A nanobody against a DUF2294 domain, substitution by substitution

The surface this nanobody covers on its target, a DUF2294 domain-containing protein from Eubacteriales, is largely helical. Methionines and other nonpolar side chains make up much of it, with loops and several charged residues alongside. Everything said here about structures and binding is computed, not measured.

Target sequence: MQIGEFKQEIIRVNNKVNIEVFGQGLKSQRVEIFQDKILIIAHNNRVKMLSMVERTDNITSKIMDIALIMEFKDRFITAMEEHLGIKVLTHLKDYDPKSEISASVSILEKPVEELLPTIIVKK

Starting nanobody: QVQLQESGGGLEQAGDSLRLSCAASGLTSSTYQGGWFRQAPGKEREFVAYISGSGRITYYTNSVKGRFTISRDNAKNTVYLQMNSLKPEDTAVYYCARDIYDEDNDDGESALYWGQGTQVTVSS

Predicted starting complex, target first:
Amino acid sequence: MQIGEFKQEIIRVNNKVNIEVFGQGLKSQRVEIFQDKILIIAHNNRVKMLSMVERTDNITSKIMDIALIMEFKDRFITAMEEHLGIKVLTHLKDYDPKSEISASVSILEKPVEELLPTIIVKK
Amino acid sequence: QVQLQESGGGLEQAGDSLRLSCAASGLTSSTYQGGWFRQAPGKEREFVAYISGSGRITYYTNSVKGRFTISRDNAKNTVYLQMNSLKPEDTAVYYCARDIYDEDNDDGESALYWGQGTQVTVSS
Repeated sequence: MQIGEFKQEIIRVNNKVNIEVFGQGLKSQRVEIFQDKILIIAHNNRVKMLSMVERTDNITSKIMDIALIMEFKDRFITAMEEHLGIKVLTHLKDYDPKSEISASVSILEKPVEELLPTIIVKK
Repeated sequence: QVQLQESGGGLEQAGDSLRLSCAASGLTSSTYQGGWFRQAPGKEREFVAYISGSGRITYYTNSVKGRFTISRDNAKNTVYLQMNSLKPEDTAVYYCARDIYDEDNDDGESALYWGQGTQVTVSS
């Protein structure tokens, strides 16, 4: 698999997990690969229902944001293994609702260049 | 055209139970987040209960926690609110809400839909 194909598969997986967890697709994604790290910066619109919760219970909406991120982390790790056969050691993610920017770093077992020859896209 | 219809509201006594239903029609194969909000006379519409797109995460406003349960049945396209140990303070119009994503949507954005509301009245 070439690096460009790999980035596209990461984008597809990340968007699928975002839909499953946040109930919406990502507006944009940028994937950068640095050795054994995958960095993703994305625009994730604020979940409209959470904005409604925030109006009367700001603290609860923040706790709900954190819970969604925790579920995302677990699902992303599973999806990378199921779809690409890649073991992700950890997925570090944060989201800023004001800017609607999400950022994540996935730590892999070894550099992506060593993984590329063995990657088989699973459907 | 997505439409949400609440049902199951009525007049109850304190301590009774009631189950609200929110049926959706016009859905295409899509993922959603579900919620219940309520509005008492002279007050703002307030959050009651939330269920995430995966169904794994639920949250409740403090005044109903431990008494109300949100759930969903995907086969029936229905979200429920089980209301136990009703109190006079629970008297309100209850609105269901869904934040619905359609994969065929060009902008990838979800849309927030509301039901018409169902009255719940709890006498002391």

Numbering is sequential along each chain, not an antibody scheme. At the start, the nanobody's CDR2 lies against target M64, A67, L68 and E71, its framework covers M52, V53 and T56, and CDR3 runs past Q24, G25, K48 and M49. Substitutions are always in the nanobody, and each design is compared with the working design, the best so far.

The first design is T31->S in CDR1, where threonine packs against target I19. Predicted affinity is about the same, so threonine stays. Serine only grazes I19 and G23, suggesting that the missing methyl group contributes little.

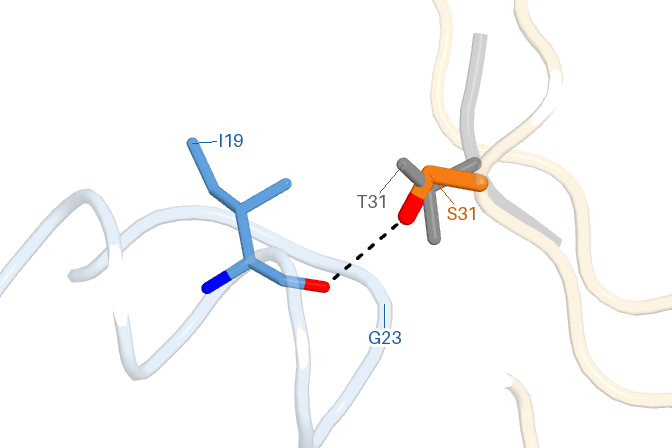
T31->S beside target I19 and G23, with the old side chain gray, the new one orange and target residues blue. Each close-up shows one of several predicted models, with close polar atoms joined by dashes; the description keeps to bonds found in a majority of the models.

Y101->F removes the hydroxyl from a CDR3 tyrosine lying on target I19, G23 and Q24. The calculation has no real preference, and tyrosine is kept. Phenylalanine covers the same residues, so the hydroxyl appears dispensable.

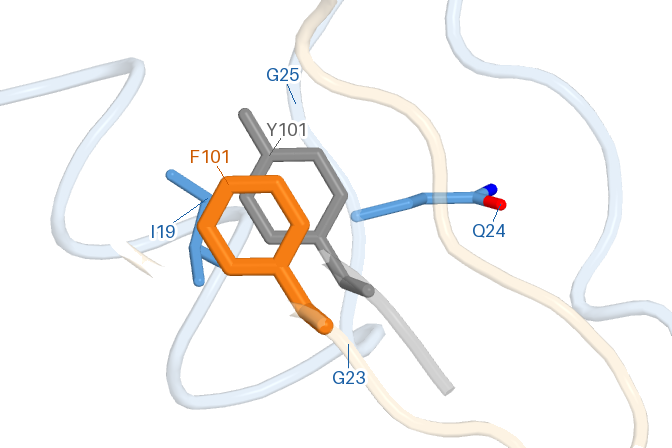
Y101->F with target I19, G23, Q24 and G25.

A97->F enlarges an alanine at the base of CDR3 that just reaches target M49. This design is predicted to bind worse. The ring does pack on M49, but framework E46 and F47 lose their packing and backbone hydrogen bond, respectively, with target T56. The extra bulk probably shifts how the nanobody sits.

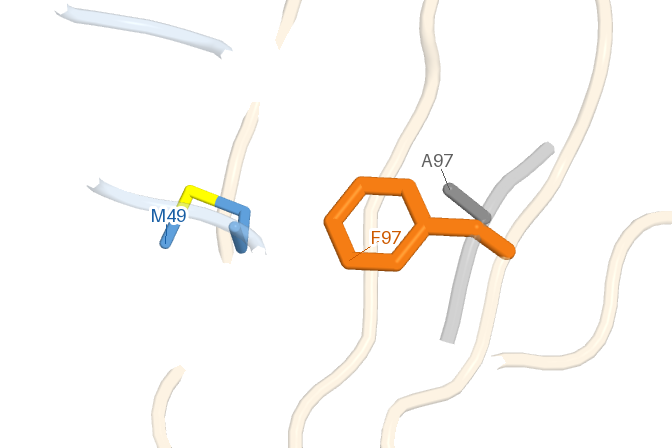
A97->F next to target M49.

Q33->V replaces a CDR1 glutamine that hydrogen-bonds to the backbone of target F22. Predicted binding hardly moves, and glutamine remains. Valine packs on target M49 instead, while CDR3 trades a backbone bond with target G25 for bonds to N45. The gains and losses may simply cancel.

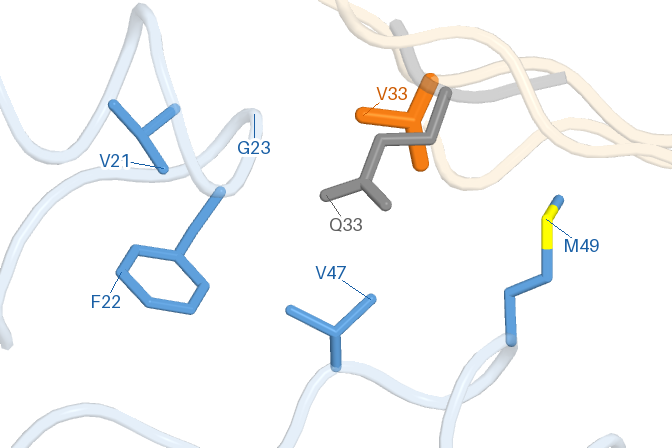
Q33->V among target V21, F22, G23, V47 and M49.

Y59->K/G108->T changes a CDR2 tyrosine resting on target I63, M64 and A67, and a CDR3 glycine bonded backbone to backbone with target G25. The result is a far poorer predicted binder. No reliable pose emerges, so there are no new contacts to interpret. A charge on that nonpolar patch could be responsible, as could a branched residue in place of a flexible glycine.

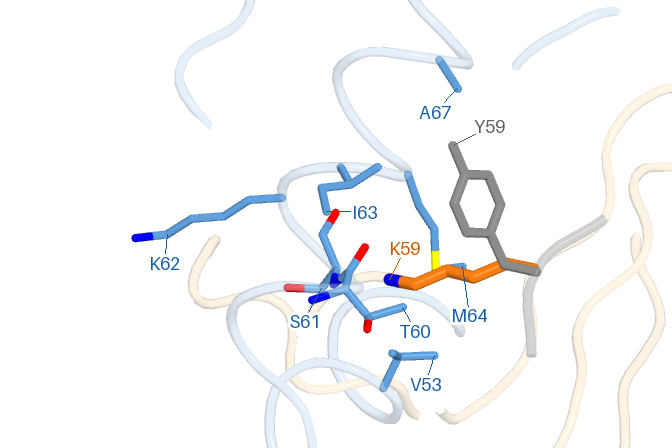
Y59->K, superimposed on the earlier design's pose, near target T60, I63, M64 and A67.

D99->S/D106->E alters two CDR3 aspartates. D99 packs on target M49 and hydrogen-bonds to the backbone of K48 and M49, while D106 has no lasting contact. The pair is favored by the calculation and becomes the working design. S99 keeps the bond to M49, E106 still has no steady partner, and nanobody D107 and E109 gain contacts with target N45. A neutral residue may be cheaper to bury beside M49 than a carboxylate, though neither substitution is tested alone.

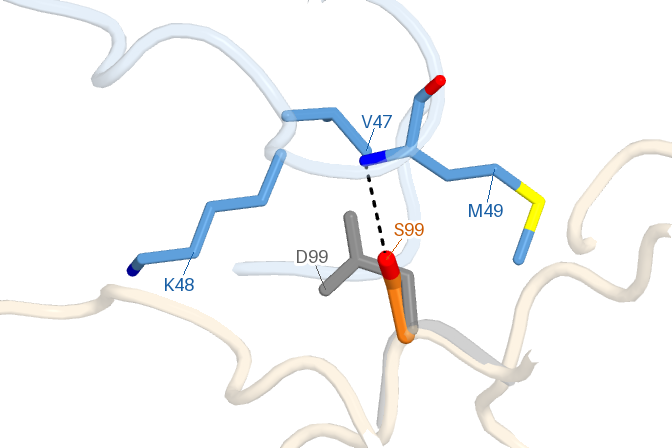
D99->S with target V47, K48 and M49.

S99->T/E109->S revisits that serine, bonded to the target's M49 backbone, and replaces a glutamate that packs on target N45 and forms a salt bridge with K48. Predicted affinity is essentially unchanged, and neither is adopted. T99 packs on M49 without the hydrogen bond, and S109 keeps only the N45 contact. Neither polar interaction seems essential.

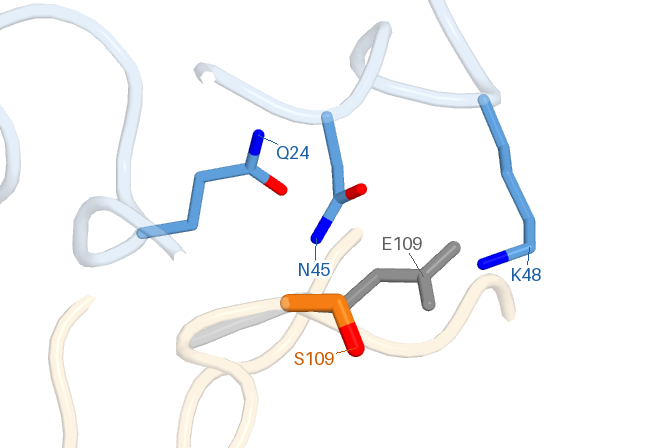
E109->S with target Q24, N45 and K48.

Q33->N/Y59->Q shortens the glutamine bonded to target F22 and replaces the tyrosine that now covers target T60, I63, M64 and A67. This design is predicted to bind better, and both substitutions are carried forward. N33 preserves the F22 backbone bond, Q59 packs on T60 and M64, and framework T61 gains a hydrogen bond to target D57. Slimmer side chains may let the surfaces settle together, but the credit cannot be divided. Position 59 evidently does not require a ring.

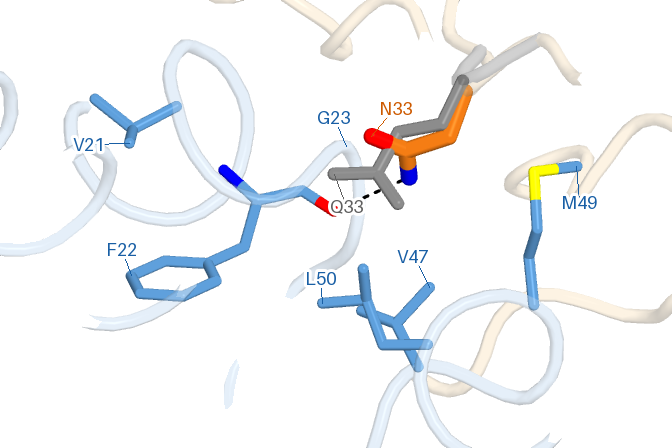
Q33->N among target V21, F22, G23, V47, M49 and L50.

S54->E/R56->L acts on CDR2. S54 makes a backbone hydrogen bond with target E20 and also bonds to E71, while R56 packs on E71 close to the like-charged target R75. The calculation rates the pair about level with the working design, which stands. E54 loses serine's bonds and sits near the negative E20, and L56 makes no steady contact. Relief of the arginine repulsion might offset those losses.

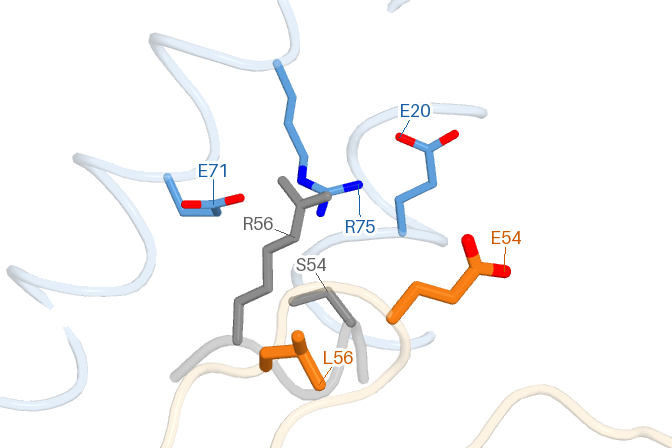
S54->E/R56->L facing target E20, E71 and R75.

S54->R/R98->N puts the opposite charge in place of that serine, with its bonds to target E20 and E71, and changes a CDR3 arginine that brushes target M49. Again predicted affinity is little different, and the pair is set aside. R54 forms a salt bridge with E20 but approaches target R75, while N98 still only brushes M49. With both charges nearby, this edge of the target seems to reward neither.

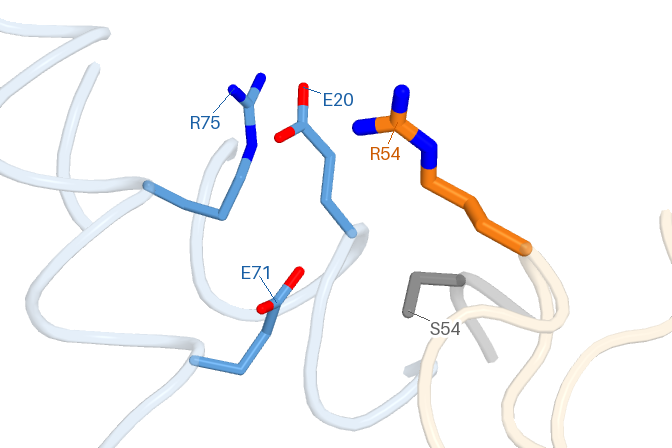
S54->R facing target E20, E71 and R75.

G53->A adds a methyl group to a CDR2 glycine in glancing contact with target E20, V21 and G23. Predicted affinity is higher, and alanine joins the working design. Its contacts remain light but now extend from target I19 through G23. They explain the gain only partly: alanine may fill a small gap, or restrict the loop to a useful conformation.

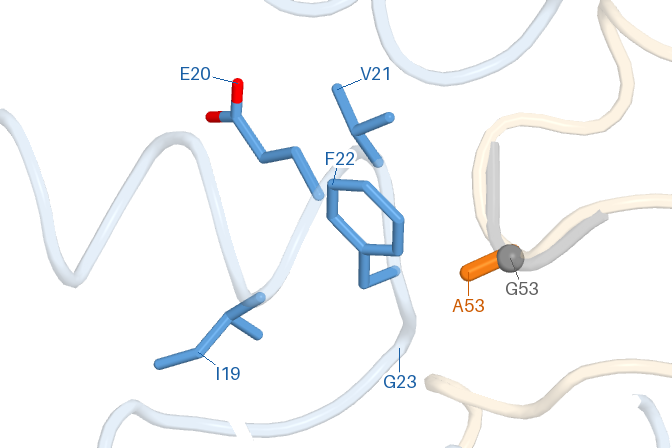
G53->A against target I19 through G23.

A53->T/S110->R enlarges that lightly touching alanine and a CDR3 serine that hydrogen-bonds to target Q24 and, through its backbone, to Q24 and K48. The calculation disfavors the pair. T53 packs on target E20 and G23, and R110 still bonds to Q24, but the backbone bonds at 110 disappear, as do those from nanobody S54 to E20 and G108 to target G25. Either larger side chain could be holding its loop away from the surface.

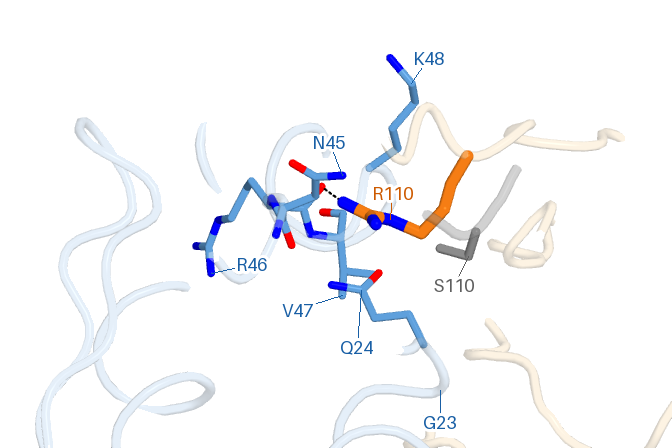
S110->R with target G23, Q24, N45, R46, V47 and K48.

G34->R/S52->L replaces two small residues at the fringe of contact, G34 near target M49 and S52 near target V21, L68 and E71. Predicted affinity is much lower. L52 packs on L68 and E71, R34 hardly engages M49, and nanobody R56 gains salt bridges to target E71 and D74. However, the nanobody's N33 bond moves from target F22 to V21, and F47 loses its bond to target T56. The added bulk probably distorts the fit more than salt bridges can repay.

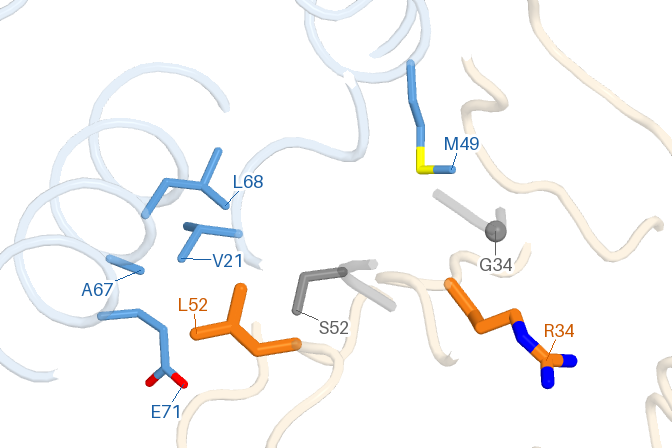
G34->R/S52->L with target V21, M49, A67, L68 and E71.

S99->P/L112->E changes the serine bonded to the target's M49 backbone and a CDR3 leucine packed on target K48 and M49. This design is predicted to bind far worse. P99 packs on M49, while E112 touches K48 and bonds to the M49 backbone, but the nanobody's backbone bonds to target Q24, G25 and T56 are lost. Proline may bend CDR3 unfavorably, and glutamate brings a charge where leucine covered a methionine.

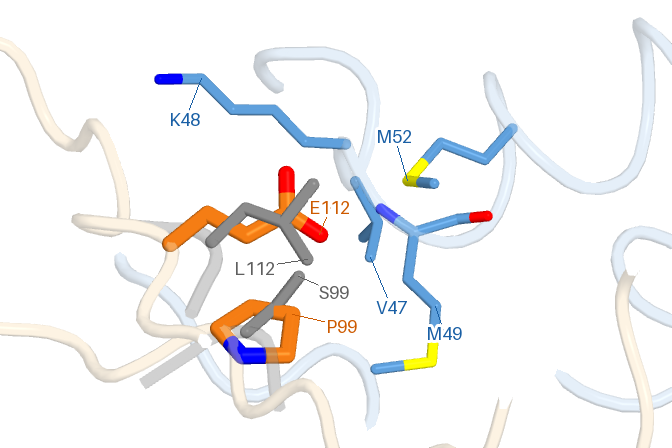
S99->P/L112->E with target V47, K48, M49 and M52.

Y50->E/G108->N replaces a CDR2 tyrosine spanning target M49, L50 and M64, along with the glycine bonded to target G25. It is a poorer predicted binder. N108 keeps the G25 bond and adds one to the target's L26 backbone, whereas E50 retains only M64. Exchanging a ring for a carboxylate on this greasy patch is the likelier cause, although a cost of replacing G108 cannot be excluded.

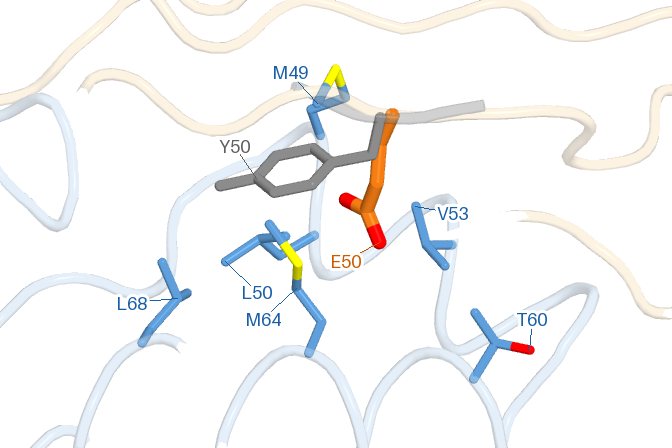
Y50->E over target M49, L50, V53, T60, M64 and L68.

S52->P/S99->K changes two serines, one lightly touching target V21, L68 and E71, the other bonded to the target's M49 backbone. The pair is strongly disfavored by the calculation. P52 makes only faint contacts, and K99 leaves M49 to lie against target K48. Nanobody F47 also loses its bond to target T56, and I57 its packing on target L68. Adjacent lysines may repel, or proline may reshape CDR2.

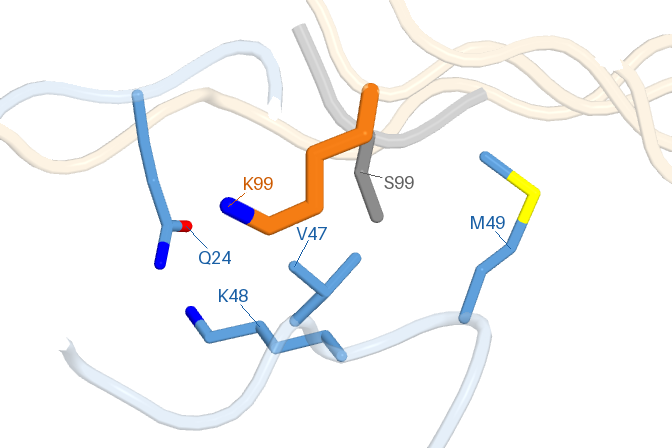
S99->K with target Q24, V47, K48 and M49.

N33->A/Y101->S trims the asparagine bonded to target F22 and the tyrosine packed on target I19 and Q24. Predicted affinity is lower. A33 scarcely reaches target M49, and S101 bonds to the target's G23 backbone but gives up the ring's packing. Since valine at 33 and phenylalanine at 101 were tolerated earlier, lost surface coverage at one or both sites is a plausible explanation.

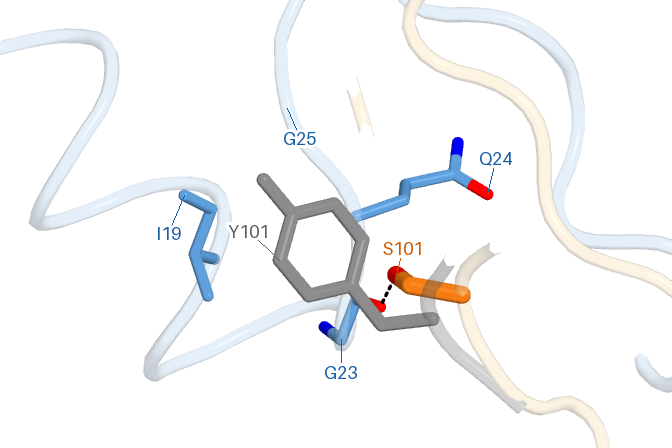
Y101->S with target I19, G23, Q24 and G25.

The best design overall is therefore the one reached with G53->A, carrying Q33->N/G53->A/Y59->Q/D99->S/D106->E. It is predicted to bind far better than the starting nanobody, and its interface is modelled with confidence.

Final nanobody: QVQLQESGGGLEQAGDSLRLSCAASGLTSSTYNGGWFRQAPGKEREFVAYISASGRITQYTNSVKGRFTISRDNAKNTVYLQMNSLKPEDTAVYYCARSIYDEDNEDGESALYWGQGTQVTVSS

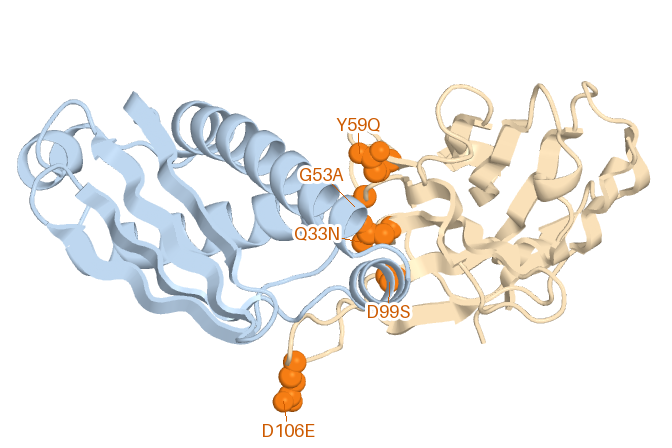
The final complex, with the target pale blue, the nanobody pale orange and side chains that differ from the start as orange spheres.

The predictions favor a binder that covers the target's M49, L50, M52, V53 and M64 with aromatic and aliphatic side chains, here F37, F47, Y50, L112 and W114, with I57 on target A67 and L68. They also favor a ring at 101 over target I19 and Q24, and alanine at 53. Neutral polar residues suit the remaining sites: asparagine at 33 by the target's F22 backbone, glutamine at 59, and serine at 99 and 110. The framework's backbone bond to target T56 looks worth preserving, since every modelled pose that loses it belongs to a poorer predicted binder.

The calculation argues against bulk at 97 and, less certainly because those substitutions came in pairs, against enlarging 34, 52, 53, 108 or 110, proline at 52 or 99, lysine at 59 or 99, and glutamate at 50 or 112. New salt bridges around target E20 and E71 bring no evident predicted gain. What the predictions favor most is a close, uncrowded fit over the target's nonpolar helical surface.